The surface covered by the binder consisted of an exposed β-strand edge, an adjoining, largely nonpolar patch formed by helices, and a rim of loops bearing charged side chains. It belonged to the putative peroxide resistance protein PerR of Azospirillum, a putative transcriptional regulator of the LysR family.

Target sequence: MAGRLPLTQLRAFEAACRLGSFAAAAQELAVTPSAVSHAIRELERMLGTVLFQRSPRKIEPTPEGRTLYRHVMNGFDQLQRGLQEITTAGPARIRVHCAPSFAAQWLSPRLGRFLGLFPAVELKLSASPDYPLFPSEEYDLSIVYGEPRQTDVVAIPLGQETVCPLCAPAIASRVTAIDDLLSVPLVRSDHNRVTWPMWFDANSAIAATPAGPRFDRSFMAIAAAVNGVGVVLESTRLAERELQSGQLVAPLEGQSQSLRHVAHWMVWPKGAERKHAFRCFVTWLVEELGIPRIDFDKTAPGHRTPPG

Starting minibinder, 67 residues: MPKVIIEIIDKNVDALIEVFLPMLDMKDTPVRPDTLIGKDKKGIKTLYLDFDKDGKVSSVKIEDKKN

Predicted starting complex, target first:
């Protein structure tokens, strides 16, 4: 494929990936479904690789197809940015509200990867405990802690989080059995739905009132645990970086039951998904979390849990 | 023009920014314990970030915003 970019075939490919259907792609592009299929087969021939898996129910991209789709979205975003720069329109922007601990602990270390894949996108991220109601003039989507109460929005669970006791290595030497927790400070986060009494109950232990400092947010409780203040009961997703670096360990792993729950949800008003930058961000986010892909054509107000 | 704007709105804004900055730079700098205590003043700080070709933060500017 020397020196020529197959734009017609890439356009058909992008639409088919985004819409999950050759027929839907054909309708959008004002061509026949056979023309879409032909364009995609031509693209696969030119590249020497298969981009879609065969499925009786719907088309699905291969790993190579998913990789190409991300790059094609980036390329189209760059072209749109170029057109916007010579008009009155600004760069493609996505405006995200996010719960503070998720923003700081999980999302922020990943922002460079997102922008590396989508360099023409501008991201405004608001880290705030004040969750928006949609429609919003400020945000395209929100990532919240706890199931949202608003029912006329799309609401997607961001997978299960595992909650267990975590502490600095220096504290871990004093915590080799569940009963040892009674002799160390137990750090609390006031807003957590999974609490020390719930954890003790799940482990058939006496639910004692935790003795130790209290913090408003998980990011503060995690930081306190890193500094050796005590044992924190926190999400391994939120403490991922501290666990990977060894600043925190799970001293009772293999000796106790962890609690699992859907902690965070993504929320948006129907129609926000029409924005290319929105689809780039959401597609990237669900892939980073390892949760099912979003079929944007099948989401509707009140949607809570994707099938599967 | 910054590629990312992070608006931080929290009564623990100073503690939150001290966690954000190391995470963005991929540094593991713990938050000081005294930053976690006695800060109960809501504020707004805005971080303006640029990234290099490798996806690492290449510049950070921080502004205080009063409401």
């Amino acid at each position: 494929m020397a020196g020529r970019l197959p734009l017609t075939q890439l356009r058909a490919f992008e639409a088919a990936c985004r819409l999950g259907s050759f027929a839907a792609a054909a309708q959008e592009l004002a061509v026949t479904p056979s023309a879409v299929s032909h364009a995609i087969r031509e693209l696969e021939r030119m590249l020497g690789t298969v981009l879609f898996q065969r499925s009786p129910r719907k088309i699905e991209p291969t790993p190579e197809g998913r990789t190409l789709y991300r790059h094609v979205m980036n390329g189209f975003d760059q072209l749109q940015r170029g057109l916007q720069e010579i008009t009155t329109a600004g760069p493609a922007r996505i405006r995200v509200h996010c719960a503070p601990s998720f923003a700081a602990q999980w999302l922020s270390p990943r922002l460079g990867r997102f922008l590396g894949l989508f360099p023409a996108v501008e991201l405004k991220l608001s880290a705030s405990p004040d969750y928006p109601l949609f429609p919003s003039e400020e945000y395209d989507l929100s990532i919240v802690y706890g199931e949202p109460r608003q029912t006329d929005v799309v609401a997607i669970p961001l997978g299960q989080e595992t909650v267990c006791p975590l502490c600095a290595p220096a504290i871990a030497s004093r915590v080799t059995a569940i009963d040892d927790l009674l002799s160390v400070p137990l750090v609390r986060s006031d807003h957590n739905r999974v609490t020390w009494p719930m954890w003790f109950d799940a482990n058939s232990a006496i639910a004692a009132t935790p003795a130790g400092p209290r913090f408003d947010r998980s990011f503060m409780a995690i930081a306190a645990a890193v500094n050796g203040v005590g044992v924190v009961l926190e999400s391994t997703r939120l403490a991922e970086r501290e666990l990977q670096s060894g600043q925190l360990v799970a001293p009772l792993e293999g000796q106790s039951q962890s609690l699992r729950h859907v902690a965070h949800w993504m929320v948006w008003p129907k129609g926000a998904e029409r924005k290319h930058a929105f689809r780039c961000f959401v597609t990237w986010l669900v892939e980073e979390l390892g949760i099912p892909r979003i079929d944007f054509d099948k989401t509707a107000p009140g949607h809570r849990t994707p099938p599967g | 023009m910054p590629k990312v704007i992070i608006e931080i709105i929290d009564k623990n804004v100073d503690a939150l920014i001290e966690v954000f900055l190391p995470m963005l730079d991929m540094k593991d700098t713990p938050v000081r314990p005294d930053t976690l205590i006695g800060k109960d003043k809501k504020g707004i700080k805005t971080l303006y970030l640029d990234f290099d070709k490798d996806g690492k933060v290449s510049s950070v500017k921080i502004e205080d915003k009063k409401n």

All structures and binding outcomes described here were estimated by computation, and none was measured.

In the starting model, the binder's first strand paired through backbone hydrogen bonds with target L123, L125 and A127. Its helix placed L16 against target P100 and F219, and F20 against target A103, A104, S108 and A127. At the rim, binder D10, K11 and K42 formed salt bridges with target R217, D216 and D130, respectively. Each step introduced script-chosen substitutions into the best design so far, termed the parent sequence.

## Step 1: positions 7, 11 and 19

Substituting E to H at position 7, K to H at position 11 and V to Y at position 19 decreased predicted affinity. In the parent, E7 hydrogen-bonded to target S126, K11 paired with target D216, and V19 rested on target F219. Histidine, being mostly neutral, would replace either charge poorly, but the variant could not be placed reliably, leaving the cause uncertain.

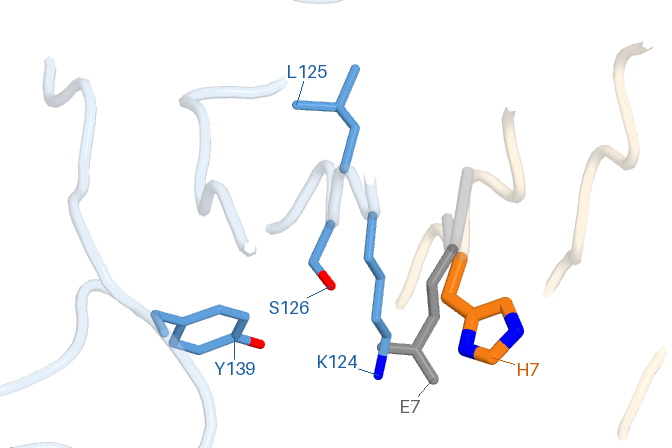
E to H at position 7, overlaid on the parent pose, with the old side chain gray, the new one orange, and target K124, L125, S126 and Y139 blue. The close-ups each come from a single predicted structure, whose polar contacts are dashed; the description keeps to bonds found in a majority of the models.

## Step 2: positions 10 and 24

The combination of D to A at position 10 and L to E at position 24 was disfavored by the calculation. Binder D10 had contacted target P129 and R217, while L24, on the helix, lay against target S108. No dependable complex emerged. Losing a salt bridge and charging a nonpolar contact were both plausible costs.

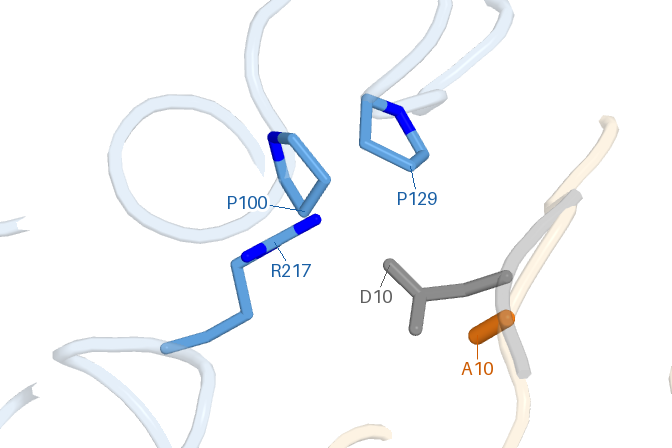
D to A at position 10, with target P100, P129 and R217.

## Step 3: positions 11, 36 and 55

With K to L at position 11, L to M at position 36 and G to D at position 55, the design was less likely to bind, by the model. Among these loop residues, K11 had paired with target D216, L36 had covered target F215, M220, A223 and A224, and G55 had grazed target G112. Leucine could not preserve the salt bridge, although the variant's uncertain placement prevented a firmer explanation.

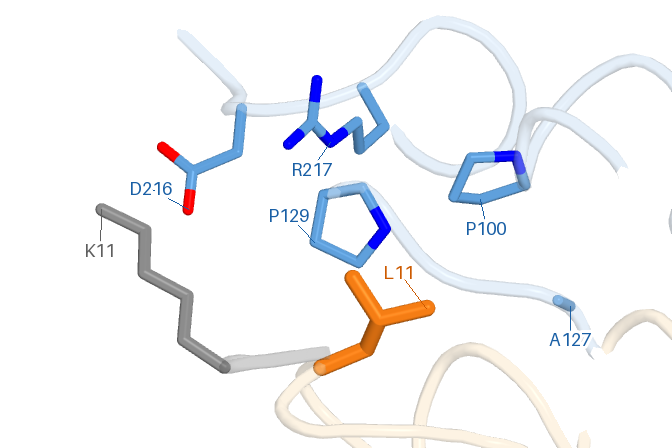
K to L at position 11, with target P129, D216 and R217.

## Step 4: positions 7 and 15

Changing E to M at position 7 and A to Y at position 15 was predicted to diminish binding, and the starting design remained the parent. Methionine lacked the carboxylate that E7 offered to target S126, and tyrosine may have been too large where helical A15 met target F219. Neither inference could be checked without a reliable binding geometry.

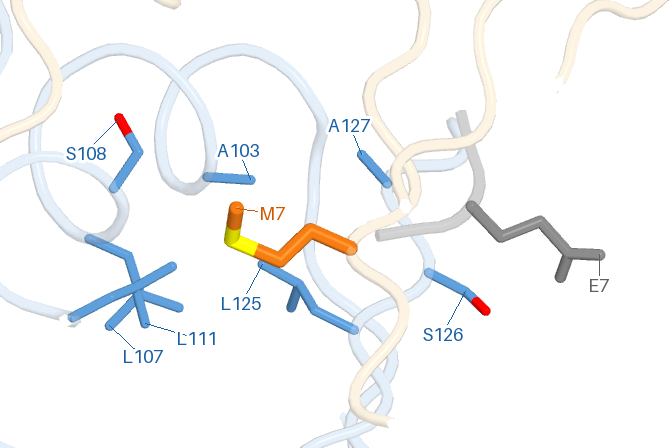
E to M at position 7, overlaid on the parent pose, with target residues including L125, S126 and A127.

## Step 5: positions 17, 18 and 37

Substituting I to A at position 17, E to Q at position 18 and I to E at position 37 increased predicted affinity, giving a new parent sequence. Neither the two helical positions nor loop position 37 consistently touched the target, before or after, and binder K11 lost its salt bridge to target D216. The contacts therefore did not explain the gain, though removing isoleucines outside the interface may have suited the binder's own fold.

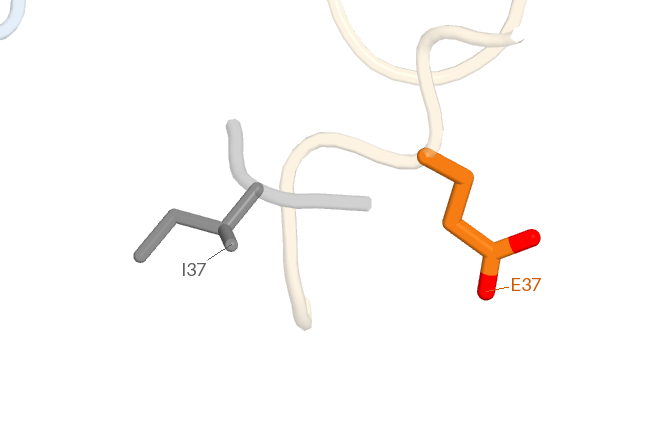
I to E at position 37, with the old binder overlaid on the new pose and no target residue near enough to draw.

## Step 6: positions 36 and 62

The pair L to P at position 36 and I to L at position 62 was disfavored by the calculation. Proline gave up the contacts of L36 with target F215 and M220, whereas position 62, on the third strand, stayed off the interface. Binder M23 also lost target P109 and R241. These losses apparently outweighed salt bridges gained from binder E7 and K11 to target K124 and D216.

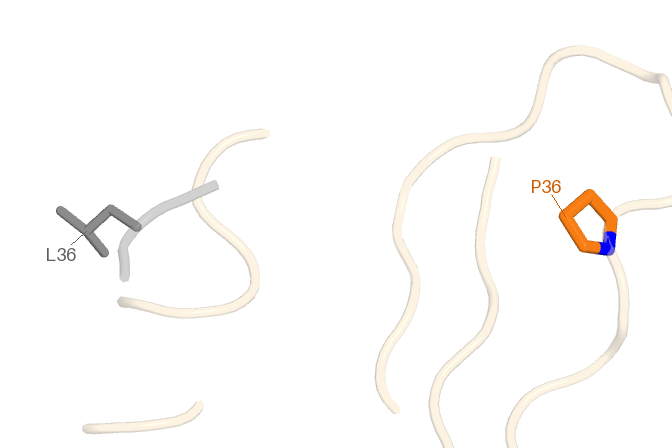
L to P at position 36, with the old binder overlaid on the new pose and no target residue within drawing range.

## Step 7: positions 1, 20 and 51

After M to E at position 1, F to Y at position 20 and F to V at position 51, predicted affinity decreased. The previously uninvolved binder terminus now brought a negative charge near target E122. Binder Y20 lost target A127, perhaps because its hydroxyl fitted poorly among alanines, and the smaller V51 on the second strand reached target L115 but no longer G112. Any of these could have contributed.

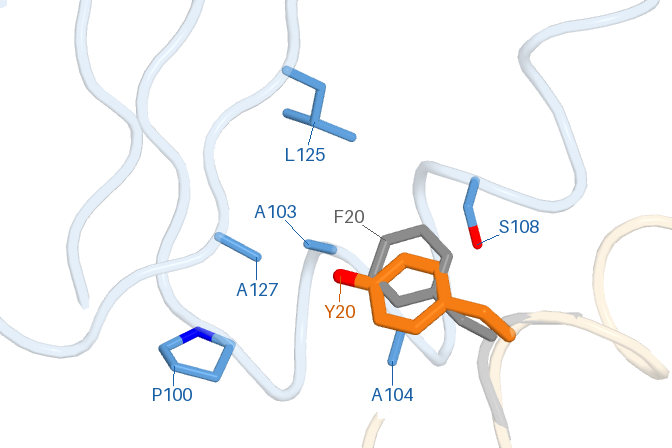
F to Y at position 20, with target A103, A104, S108 and A127.

## Step 8: positions 22 and 59

Changing P to D at position 22 and S to K at position 59 was predicted to boost binding greatly, and both were carried forward. Position 22 only brushed target R241 in either form, and position 59, on the third strand, made no lasting contact. Elsewhere, binder D25 gained a salt bridge to target R241 and K11 recovered target D216. Removing a helical proline may have let the following loop settle, but the two substitutions were not tested separately.

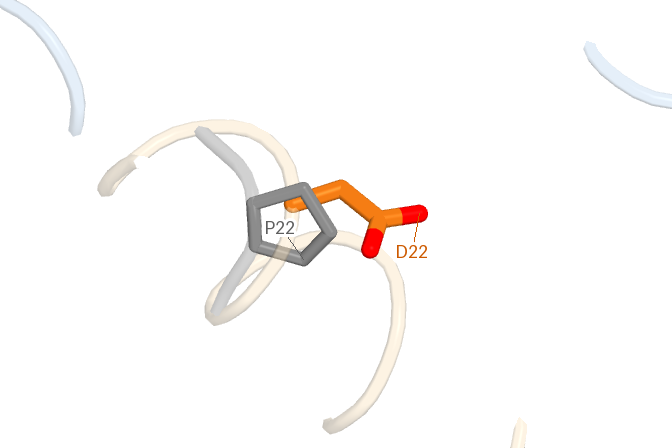
P to D at position 22, with no target residue close enough to show.

## Step 9: positions 19 and 62

Substituting V to N at position 19 and I to L at position 62 left predicted affinity about the same, so the parent was retained. Binder N19 stayed on target F219 and exchanged a contact with target A104 for a hydrogen bond to Q105, while L62 remained uninvolved. Binder A15 gained target F219 and M23 lost target P109, suggesting an even trade.

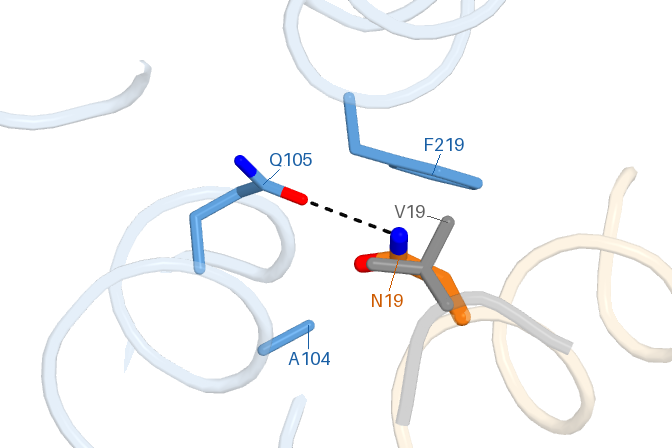
V to N at position 19, with target A104, Q105 and F219.

## Step 10: positions 7, 10 and 23

With E to I at position 7, D to A at position 10 and M to L at position 23, the design was far less likely to bind, by the model. The first two removed side chains that had bonded to target S126 and R217. Binder M23 had lain across target Q105, P109 and R241, a surface that branched leucine might follow less readily. No trustworthy placement was found to distinguish these effects.

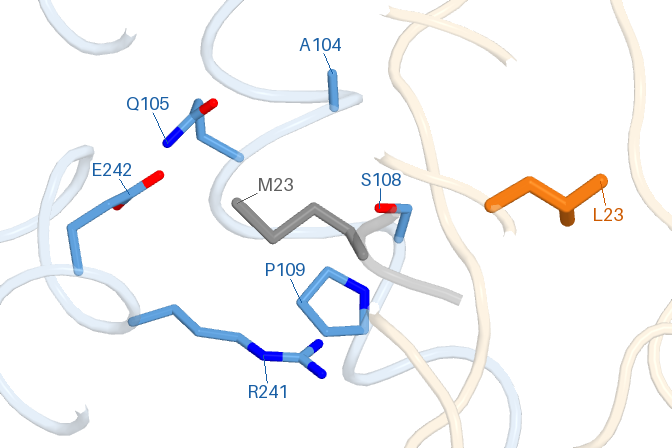
M to L at position 23, overlaid on the parent pose, with target Q105, P109 and R241.

## Step 11: positions 19 and 46

The pair V to N at position 19 and T to I at position 46 was neither favored nor disfavored by the calculation, and was not adopted. Binder N19 again hydrogen-bonded to target Q105, while position 46, on the second strand, had no persistent partner. Binder A15 gained target F219, but I9 and M23 lost target S128 and P109, respectively.

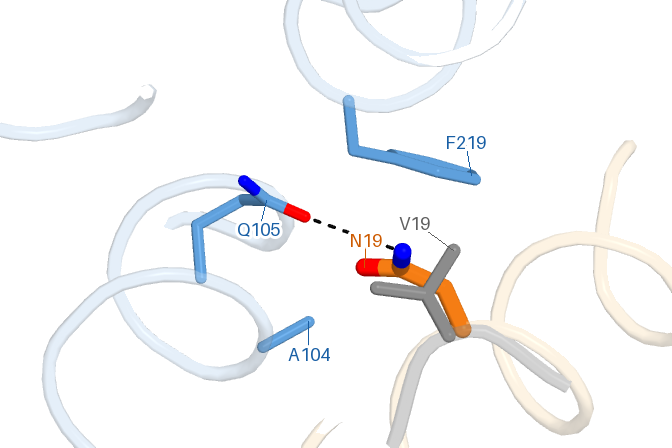
V to N at position 19, beside target A104, Q105 and F219.

## Step 12: positions 19, 29 and 34

Combining V to N at position 19, T to V at position 29 and D to S at position 34 increased predicted affinity, and this variant became the parent. The contact changes matched those of step 11, including the bond from N19 to target Q105. Because N19 had brought no net gain in two other combinations, the loop substitutions probably mattered. Neither engaged the target steadily, however, and their contribution remained unexplained.

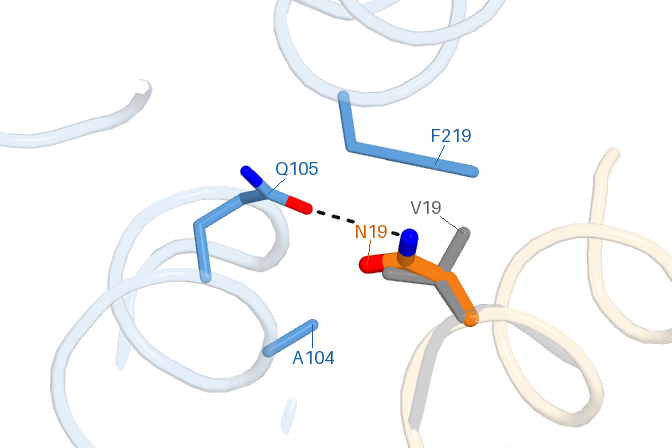
V to N at position 19, with the old binder overlaid on the new pose beside target A104, Q105 and F219.

## Step 13: positions 7, 16 and 61

Changing E to K at position 7, L to F at position 16 and K to L at position 61 was predicted to diminish binding. Binder K7 kept the backbone pairing but lost the hydrogen bond to target S126. Binder F16 additionally reached target A104 and A127, and the formerly uninvolved strand position 61 met target Y69. This extra coverage apparently did not compensate for other changes, which included binder R32 approaching the like-charged target R66 and A15 leaving target F219.

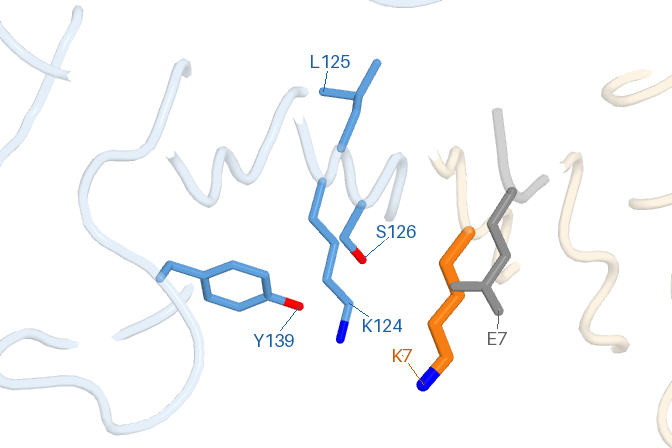
E to K at position 7, with target K124, L125, S126 and Y139.

## Step 14: positions 3, 9 and 19

The set K to E at position 3, I to D at position 9 and N to V at position 19 was disfavored by the calculation. On the binder's first strand, E3 lost the hydrogen bond to the target P119 backbone and sat near target E122, while D9 gained a backbone bond to target S128 but approached D130. Charge repulsion was thus a likely cost. Binder V19 also traded target Q105 back for A104, and N12 lost its bond to target D216.

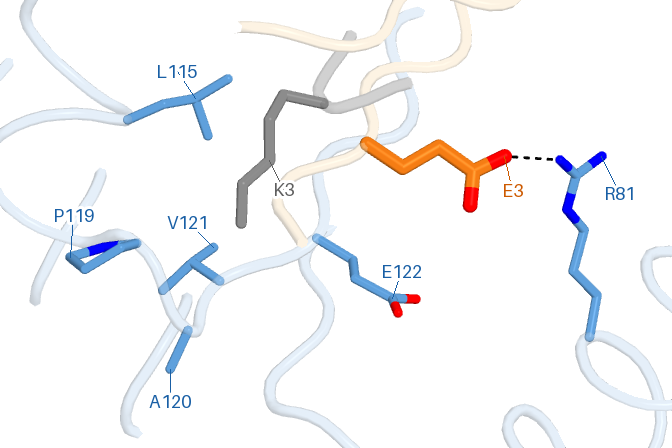
K to E at position 3, with target P119, A120, V121 and E122.

## Step 15: positions 16, 20 and 65

After L to Y at position 16, F to W at position 20 and K to I at position 65, predicted affinity decreased sharply. Binder Y16 retained target P100 and F219, W20 added target L125, and I65 on the third strand newly touched target R70. Binder K11, N12 and A15, however, ceased resting against target D216, M220 and F219, respectively. The larger rings may have displaced the start of the helix and the preceding loop.

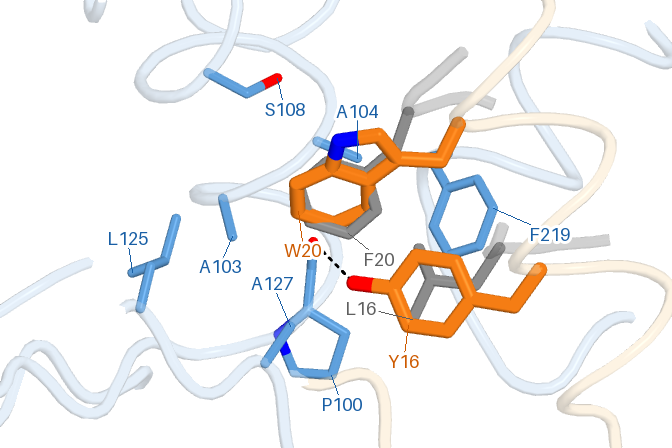
F to W at position 20 and L to Y at position 16, with target P100, A103, A104, S108, L125, A127 and F219.

## Step 16: positions 7, 11 and 16

Substituting E to S at position 7, K to I at position 11 and L to W at position 16 was strongly disfavored by the calculation. Binder S7 kept only its backbone pairing, losing target S126, and I11 forfeited the salt bridge to target D216. Binder W16 hydrogen-bonded to the target P100 backbone and spread onto A103, A104 and A127. Since binder F20 lost target A103 and A104, tryptophan appeared to compete with its neighbor for that patch.

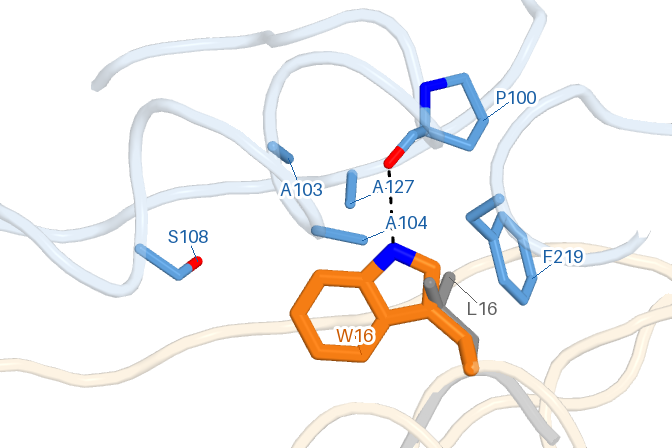
L to W at position 16, with target P100, A103, A104, S108, A127 and F219.

## The resulting design

The design from step 12 was the best overall, with a predicted affinity far above that of the start. It retained A17, Q18 and E37 from step 5, D22 and K59 from step 8, and N19, V29 and S34 from step 12.

Final sequence: MPKVIIEIIDKNVDALAQNFLDMLDMKDVPVRPSTLEGKDKKGIKTLYLDFDKDGKVSKVKIEDKKN

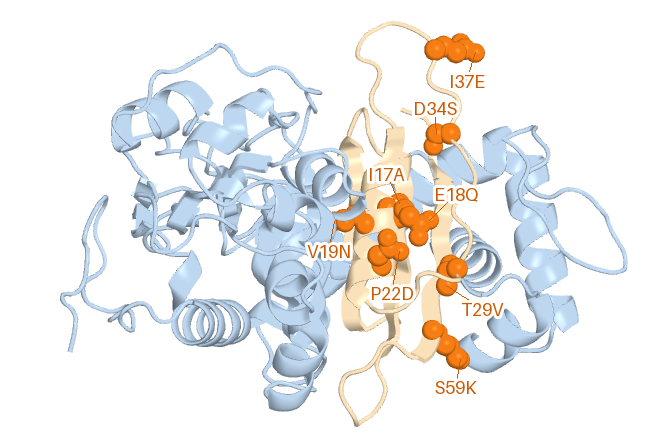
The final complex, with the target pale blue, the binder pale orange and side chains differing from the start shown as orange spheres.

The predictions favored a binder strand paired along target L123 to A127, with nonpolar V4, I6 and F51 covering the adjacent surface. On the helix, they favored leucine at position 16, phenylalanine at 20 and methionine at 23, while position 19 accepted valine or asparagine. The preferred polar contacts joined binder E7 and N12 to target S126 and D216, and binder D10, K11, D25 and K42 to the oppositely charged target R217, D216, R241 and D130. Positions with little direct contact also mattered, most notably in the variant that replaced the helical proline.

Designs were disfavored when they carried larger aromatics at binder positions 16 or 20, removed the charges at 7, 10 or 11, or placed acidic side chains near target E122 and D130. Because substitutions always came in groups, these remained inferences about individual positions. Overall, the model preferred a snug, uncrowded nonpolar center bordered by complementary charges.